# Tracing a nanobody's interface with an AraC effector-binding domain

Target, an AraC effector-binding domain-containing protein from Nocardiaceae: MDFEIVTLEESLVAGLTVPLAGREVAARDLDLVNFTWDRYLAREKNVPRVAAYIGQNDHAVAVLGYEVSSMDEMDAGDVVTRVPRGRYAKFVVSDKPYDLLRTAWAQVRKAESAGTITRSHAAEIERYTGPTSVEVYVSLD

Starting nanobody: QLQLVESGGGLVQAGGSMRLSCAASRNFNFYYMGWHRQAPGKQRELVAKIFDEFTEYADSVKGRFTISRDNTKNTVYLQMNSLKVEDTAVYYCAALGGGGYGPYWGQGTQVTVSS

The two are predicted to dock like this:
Amino acid sequence: MDFEIVTLEESLVAGLTVPLAGREVAARDLDLVNFTWDRYLAREKNVPRVAAYIGQNDHAVAVLGYEVSSMDEMDAGDVVTRVPRGRYAKFVVSDKPYDLLRTAWAQVRKAESAGTITRSHAAEIERYTGPTSVEVYVSLD
Amino acid sequence: QLQLVESGGGLVQAGGSMRLSCAASRNFNFYYMGWHRQAPGKQRELVAKIFDEFTEYADSVKGRFTISRDNTKNTVYLQMNSLKVEDTAVYYCAALGGGGYGPYWGQGTQVTVSS
Repeated sequence: MDFEIVTLEESLVAGLTVPLAGREVAARDLDLVNFTWDRYLAREKNVPRVAAYIGQNDHAVAVLGYEVSSMDEMDAGDVVTRVPRGRYAKFVVSDKPYDLLRTAWAQVRKAESAGTITRSHAAEIERYTGPTSVEVYVSLD
Repeated sequence: QLQLVESGGGLVQAGGSMRLSCAASRNFNFYYMGWHRQAPGKQRELVAKIFDEFTEYADSVKGRFTISRDNTKNTVYLQMNSLKVEDTAVYYCAALGGGGYGPYWGQGTQVTVSS
């Protein structure tokens, strides 16, 4: 299988927020998500970027940014969210930059449709470890 | 919303050259940009992609086509040399945001290569 069950300690993700219409980025969210990534990327932060999708009943709020160890590390004006401790399915994915995100989420959907994981939608994380690599974490029931 | 408008298509003789342009309605500095094409009766296929210094080409166009971008003009180009009748297609500009979300598509521009 292309994933590993891991237990994560609580972590903090700081950055810019995007409220989504549902639990995942949909076509109607694209302009706001892309505009927000443009604003973040223009800051040229020298740390790996992270997206955290935090569940809010029937929708999610995305935090597009970076991991911090404490609130003292976050840039002024950013918001911070907690990624809860718990069980996650971890997917480590490599692909060409143009295909990376699609390949990563296709693996998540394959595991879900096969019944090998059940996503809680409480918290889901994309950690970009390089231009051709991402780690995706999806919280489990 | 990001809008993409292609131009520069038309009729050209085999062996000739043509340059396509794709104007974006706003800044795309962090977007993955590309060209796709669709020949009559065929599925749309990738022609070329560009992000920063990284480019990728379909095997059928390597060495003949060059993708480039001018971020100050919000424009992506496709330089097509040594054109073949097989290159006849509608050419579409495409964009993915820096987070990988999209694609946005242009309306297409017709390229017809005559023998």

The site included two helical stretches of the target, one spanning L30 to A42 and the other carrying P97, Y98, L100 and L101. Target Y128 lay on a strand, and target V25, E44, R49, K96 and P131 in loops. Numbering is sequential along each chain and follows no antibody scheme.

In the starting nanobody, CDR1 touched both helical stretches, CDR2 paired charges with target K96 and D99, and CDR3 supplied hydrogen bonds and hydrophobic packing. Each design was made from the incumbent, the best design so far, and compared with it. All structures and binding outcomes here came from computation, and none was measured.

## CDR3 and its neighbouring loops

The first design combined I50V+G99I. Binder I50, in CDR2, had only grazed target Y98, while G99, in CDR3, had lightly touched target W37, R49, L101 and Y128. The predicted effect was strongly negative, and the starting nanobody remained the incumbent. No reliable complex emerged, so contacts could not explain the loss. A branched side chain may have strained the loop at the glycine, but the two mutations were not tested separately.

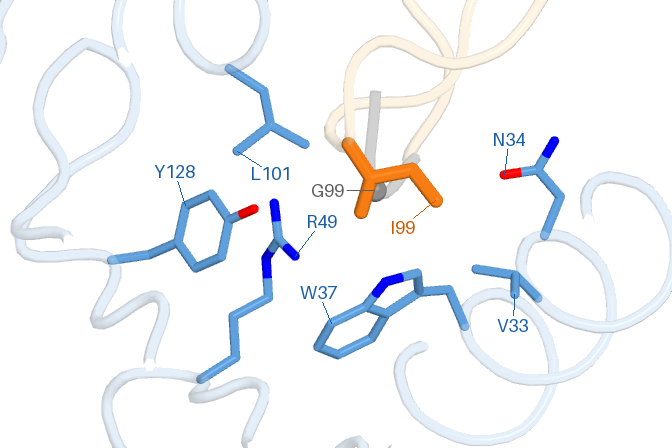
G99I with target W37, R49, L101 and Y128; in close-ups the old side chain is gray, the new one orange and the target's residues blue. Each close-up shows one of several predicted models, with close polar atoms joined by dashes; the text goes by what most predictions agree on, which may be fewer bonds.

G98W+Y101H altered two CDR3 residues. The backbone of binder G98 had hydrogen-bonded to target R49. Binder Y101 had rested against target V25, V33 and L101, with hydrogen bonds to target Y53 and E126 and a backbone bond to N34. This pair also had a large negative predicted effect and was dropped. The nanobody could not be placed with confidence. Tryptophan may have crowded the loop, or the smaller histidine may have failed to reach tyrosine's partners.

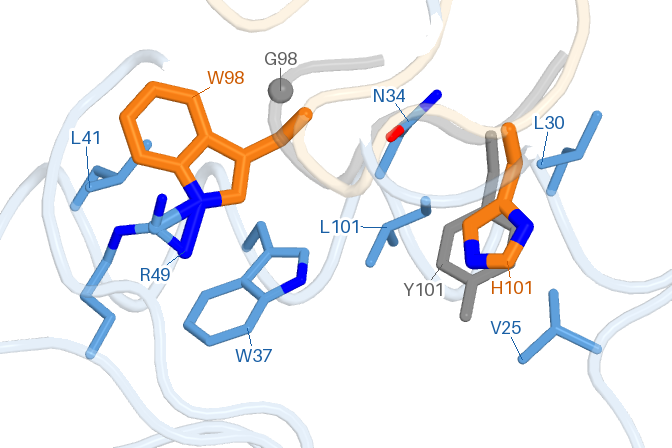
G98W+Y101H with target V25, N34, W37, R49 and L101.

In F54Y+G100F, both original residues had sat at the margin of contact: F54 of CDR2 beside target Y98, and G100 of CDR3 beside target L101. The prediction was sharply negative, leaving the incumbent in place. Without a trustworthy bound structure, the cause stayed uncertain. One possibility was that a rigid aromatic ring fitted poorly at position 100, although the added hydroxyl at 54 could not be ruled out.

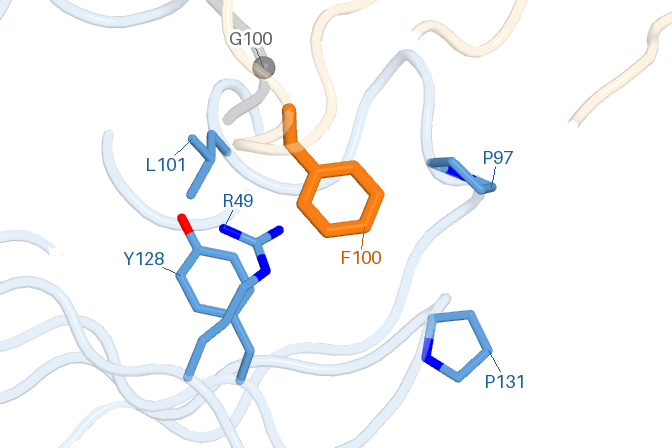
G100F with target R49, P97, L101, Y128 and P131.

## The CDR1 and CDR2 surface

Next came F30V+E56H. Binder F30, in CDR1, had lain against target L41 and A42, and E56, in CDR2, had both packed against target K96 and formed a salt bridge with it. The predicted effect was heavily negative, and neither mutation was kept. The binding geometry was again unresolved. Valine's shorter reach and the loss of glutamate's negative charge were both plausible causes.

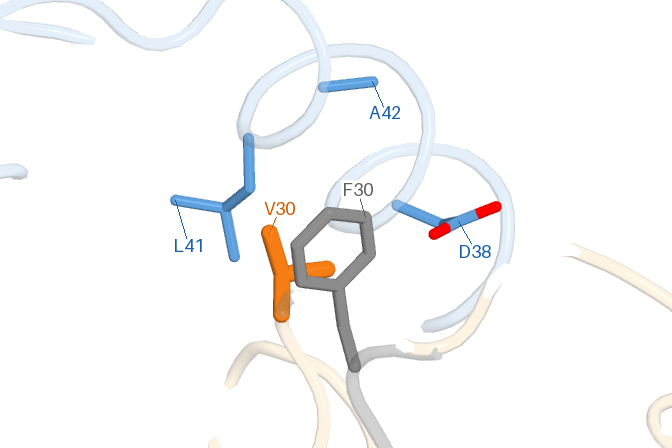
F30V with target D38, L41 and A42.

F28I changed a CDR1 residue that had made no lasting contact with the target. Its predicted effect was neutral, so the incumbent stayed. Isoleucine found no stable partner either, which suggested that the exact shape of this hydrophobic side chain mattered little to the interface.

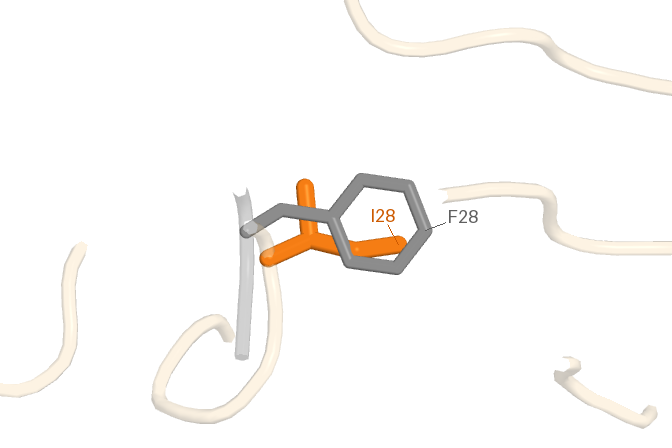
F28I, with no target residue near enough to be drawn.

Y32R replaced the CDR1 tyrosine that had leaned on target P97 and Y98. The prediction hardly moved, and tyrosine was retained. Arginine still packed against target Y98 and hydrogen-bonded to the backbone of target P97, but it brought its positive charge close to target R49. The new bond and the repulsion may have roughly cancelled.

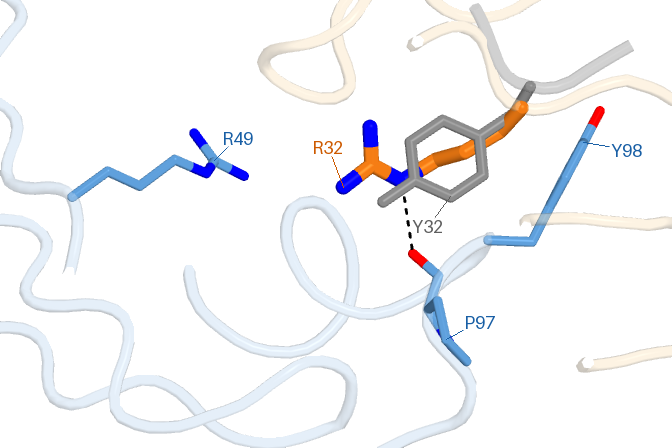
Y32R with target R49, P97 and Y98.

N29R put arginine elsewhere in CDR1, where asparagine had had no consistent partner on the target. Here the predicted effect was positive, and the design became the incumbent. Binder R29 formed a salt bridge with target E44. The longer, charged side chain probably helped by reaching an acidic group without giving up an existing contact.

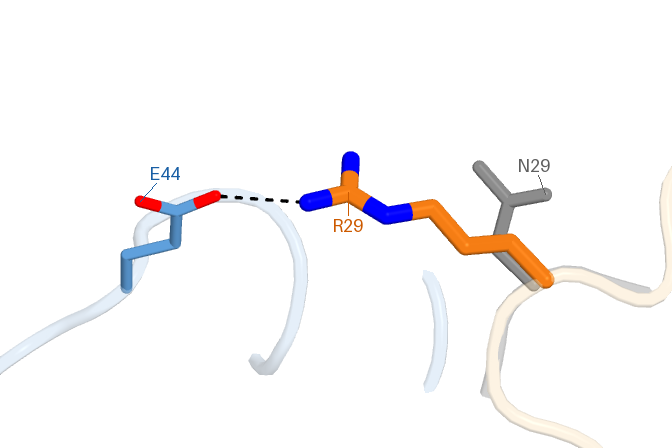
N29R with target E44.

## Along CDR3

G99M, made on the N29R incumbent, revisited the glycine that had skimmed target W37, R49, L101 and Y128. The predicted effect was negligible, and the mutation was not carried forward. Methionine packed against target W37, R49 and Y128. Binder Y101 also gained contact with target W37, and binder L2 a backbone hydrogen bond to target D31, but the backbone bond from binder G98 to target R49 disappeared. That loss may have offset the gains. Position 99 could evidently accept a flexible side chain, so the earlier I50V+G99I result more likely reflected isoleucine's branching or the change at 50.

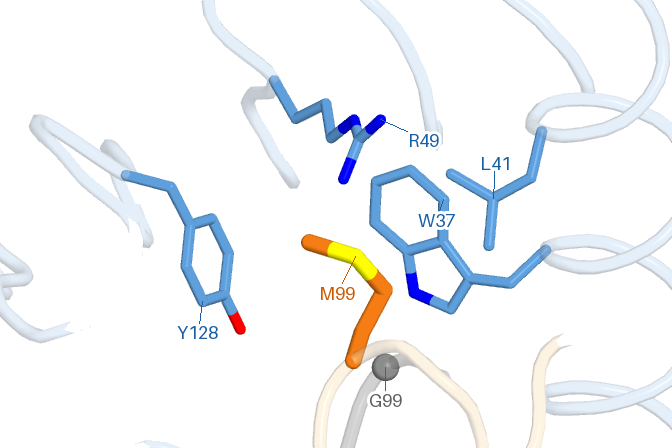
G99M with target W37, L41, R49 and Y128.

Y104E exchanged a CDR3 tyrosine that had hydrogen-bonded to target D31 and N34. A negative predicted effect left the incumbent unchanged. Glutamate preserved a bond to target N34 but lost the one to D31, whose negative charge now lay near its own. Replacing a hydrogen-bond donor with a repelling carboxylate was the likely cost.

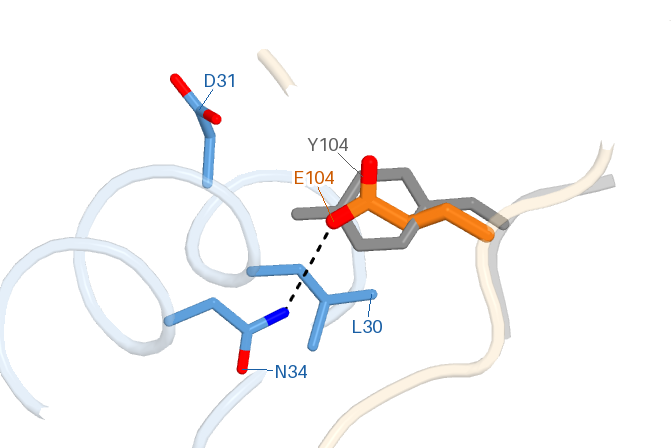
Y104E with target L30, D31 and N34.

## Around target Y98

K49Y replaced a CDR2 lysine that had lain against target Y98 and formed a salt bridge with target D99. The predicted effect came out positive, and K49Y joined N29R in the incumbent. Tyrosine kept the contact with target Y98, and binder framework residue H36 now touched that ring too. The salt bridge was gone, as was the packing of binder E56 against target K96. Enclosing the target's aromatic ring was apparently worth more than the charge pair, perhaps because charged groups pay a price for shedding water.

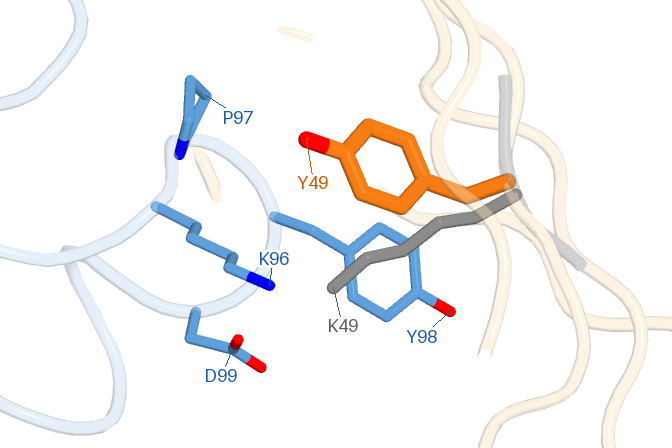
K49Y with target K96, P97, Y98 and D99.

Y32W enlarged the CDR1 ring that had sat against target P97 and Y98. In the prediction it made essentially no difference, and Y32 stayed. Tryptophan touched the same residues, suggesting that tyrosine already covered the useful surface there.

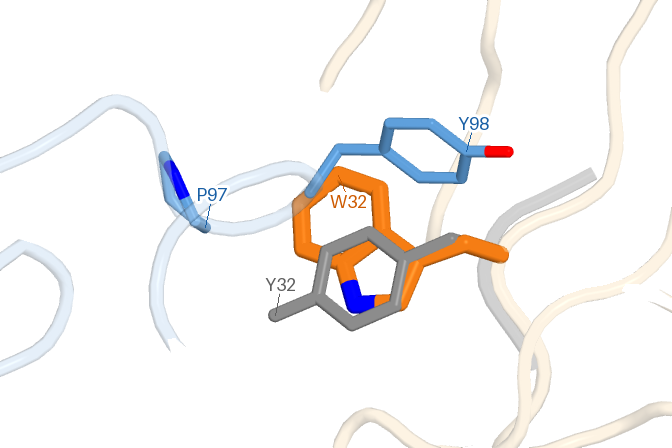
Y32W with target P97 and Y98.

## CDR3 between the target's helices

G100I+Y101M changed adjacent CDR3 residues. Binder G100 had only brushed target L101. In this incumbent, binder Y101 had packed against target V25, L30, V33 and L101, with hydrogen bonds to target Y53 and E126 and a backbone bond to N34. Together the mutations had a positive predicted effect, and both entered the incumbent.

Binder I100 nestled against target L100, L101 and Y128, while M101 held on to target V25 and V33 without tyrosine's hydrogen bonds. Binder Y32, G34 and A94 gained backbone hydrogen bonds to target Y98, and binder G98 lost its bond to target R49. Spreading hydrophobic contact over both positions may have let the nanobody settle more closely around target Y98, though neither mutation could be credited alone.

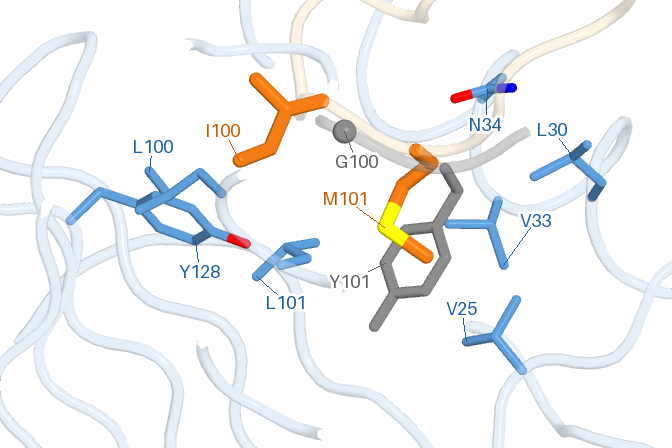
G100I+Y101M with target V25, V33, L100, L101 and Y128.

I100W then replaced the isoleucine that had contacted target L100, L101 and Y128. The predicted effect was strongly negative, so isoleucine was kept. Tryptophan retained those partners and added target P131, but contacts shifted elsewhere. Binder R26 switched its salt bridge from target D31 to D38, binder R29 regained a bridge to target E44 that had lapsed, and binder F30 left target D38. The backbone bond to target R49 moved from binder G99 to G98.

These exchanges did not by themselves explain so large a drop. The bulky ring may have pushed the nanobody into a poorer fit, a reading consistent with the earlier design containing G100F.

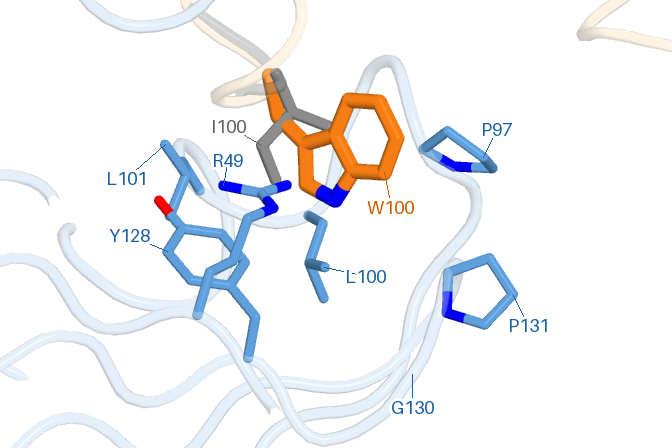
I100W with target R49, L100, L101, Y128 and P131.

## Side chains facing target P97 and Y98

Y32L replaced a CDR1 tyrosine that had packed against target P97 and Y98 and, by this stage, made a backbone hydrogen bond to Y98. The prediction turned steeply negative, and the incumbent stood. Leucine preserved all those contacts, but binder Y49 lost touch with target Y98, binder Y104 with target L30, and binder G99 lost its backbone bond to target R49. Since tryptophan and arginine had been tolerated in earlier incumbents, a long side chain with a flat end may have supported the surrounding interface in a way leucine could not.

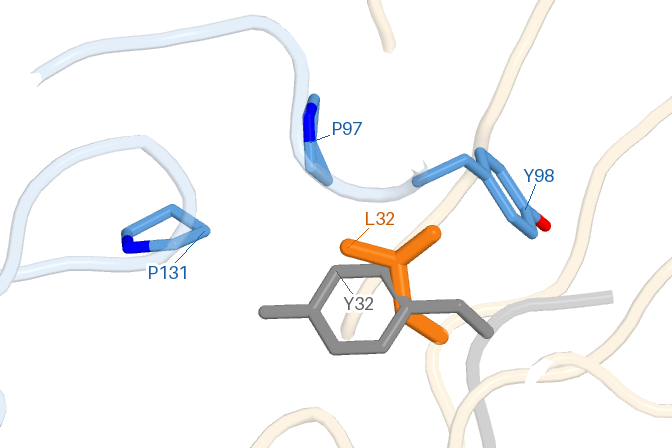
Y32L with target P97, Y98 and P131.

Y49V shortened the CDR2 residue that had covered both target P97 and Y98. Its predicted effect was negative by a wide margin, and it was discarded. Valine reached only target P97. Binder Y32 and F54 picked up target P131, and binder R26 moved from target D31 to D38, while binder Q1 lost its backbone bond to target D31 and F30 its contact with target D38. Both lysine and tyrosine had reached target Y98, so valine was probably too short to hold that arrangement.

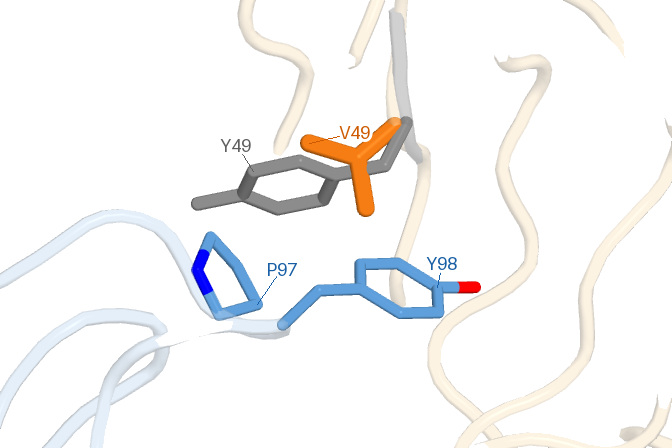
Y49V with target P97 and Y98, the old binder superimposed on the new pose.

## The assembled interface

The best design overall carried N29R+K49Y+G100I+Y101M. Its predicted binding was far better than that of the starting nanobody, and its interface was modelled with confidence.

Final nanobody: QLQLVESGGGLVQAGGSMRLSCAASRNFRFYYMGWHRQAPGKQRELVAYIFDEFTEYADSVKGRFTISRDNTKNTVYLQMNSLKVEDTAVYYCAALGGGIMGPYWGQGTQVTVSS

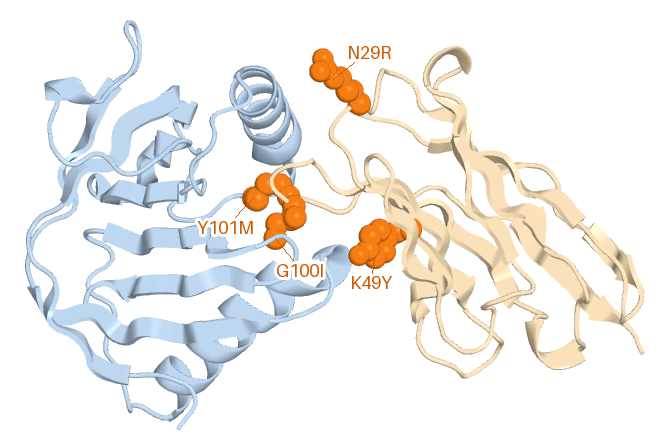
The whole final complex, with the target pale blue, the binder pale orange and the side chains that differ from the start as orange spheres.

The predictions favored a binder that surrounded target Y98. Binder Y32, H36, L46, Y49, A94, L96 and P103 packed around it, reinforced by backbone hydrogen bonds from Y32, G34 and A94. Tyrosine was the best residue tried at binder position 49, and position 32 appeared to need a long or aromatic side chain.

In CDR3, the predictions favored the medium-sized hydrophobic pair I100 and M101, facing target L100, L101 and Y128 on one side and V25 and V33 on the other, along with a tyrosine at 104 to bond with target D31 and N34. In CDR1, F30 covered target L41 and A42, and arginines suited the nearby acidic surface. Binder R26 paired with target D31, and R29 helped when introduced, although its bridge to target E44 was absent from the final model.

The predictions argued against short, branched side chains at binder positions 32 and 49, a bulky aromatic ring at 100, and a negative charge beside target D31. Extra contact at one position was not enough on its own: it had to be weighed against what shifted across the rest of the interface.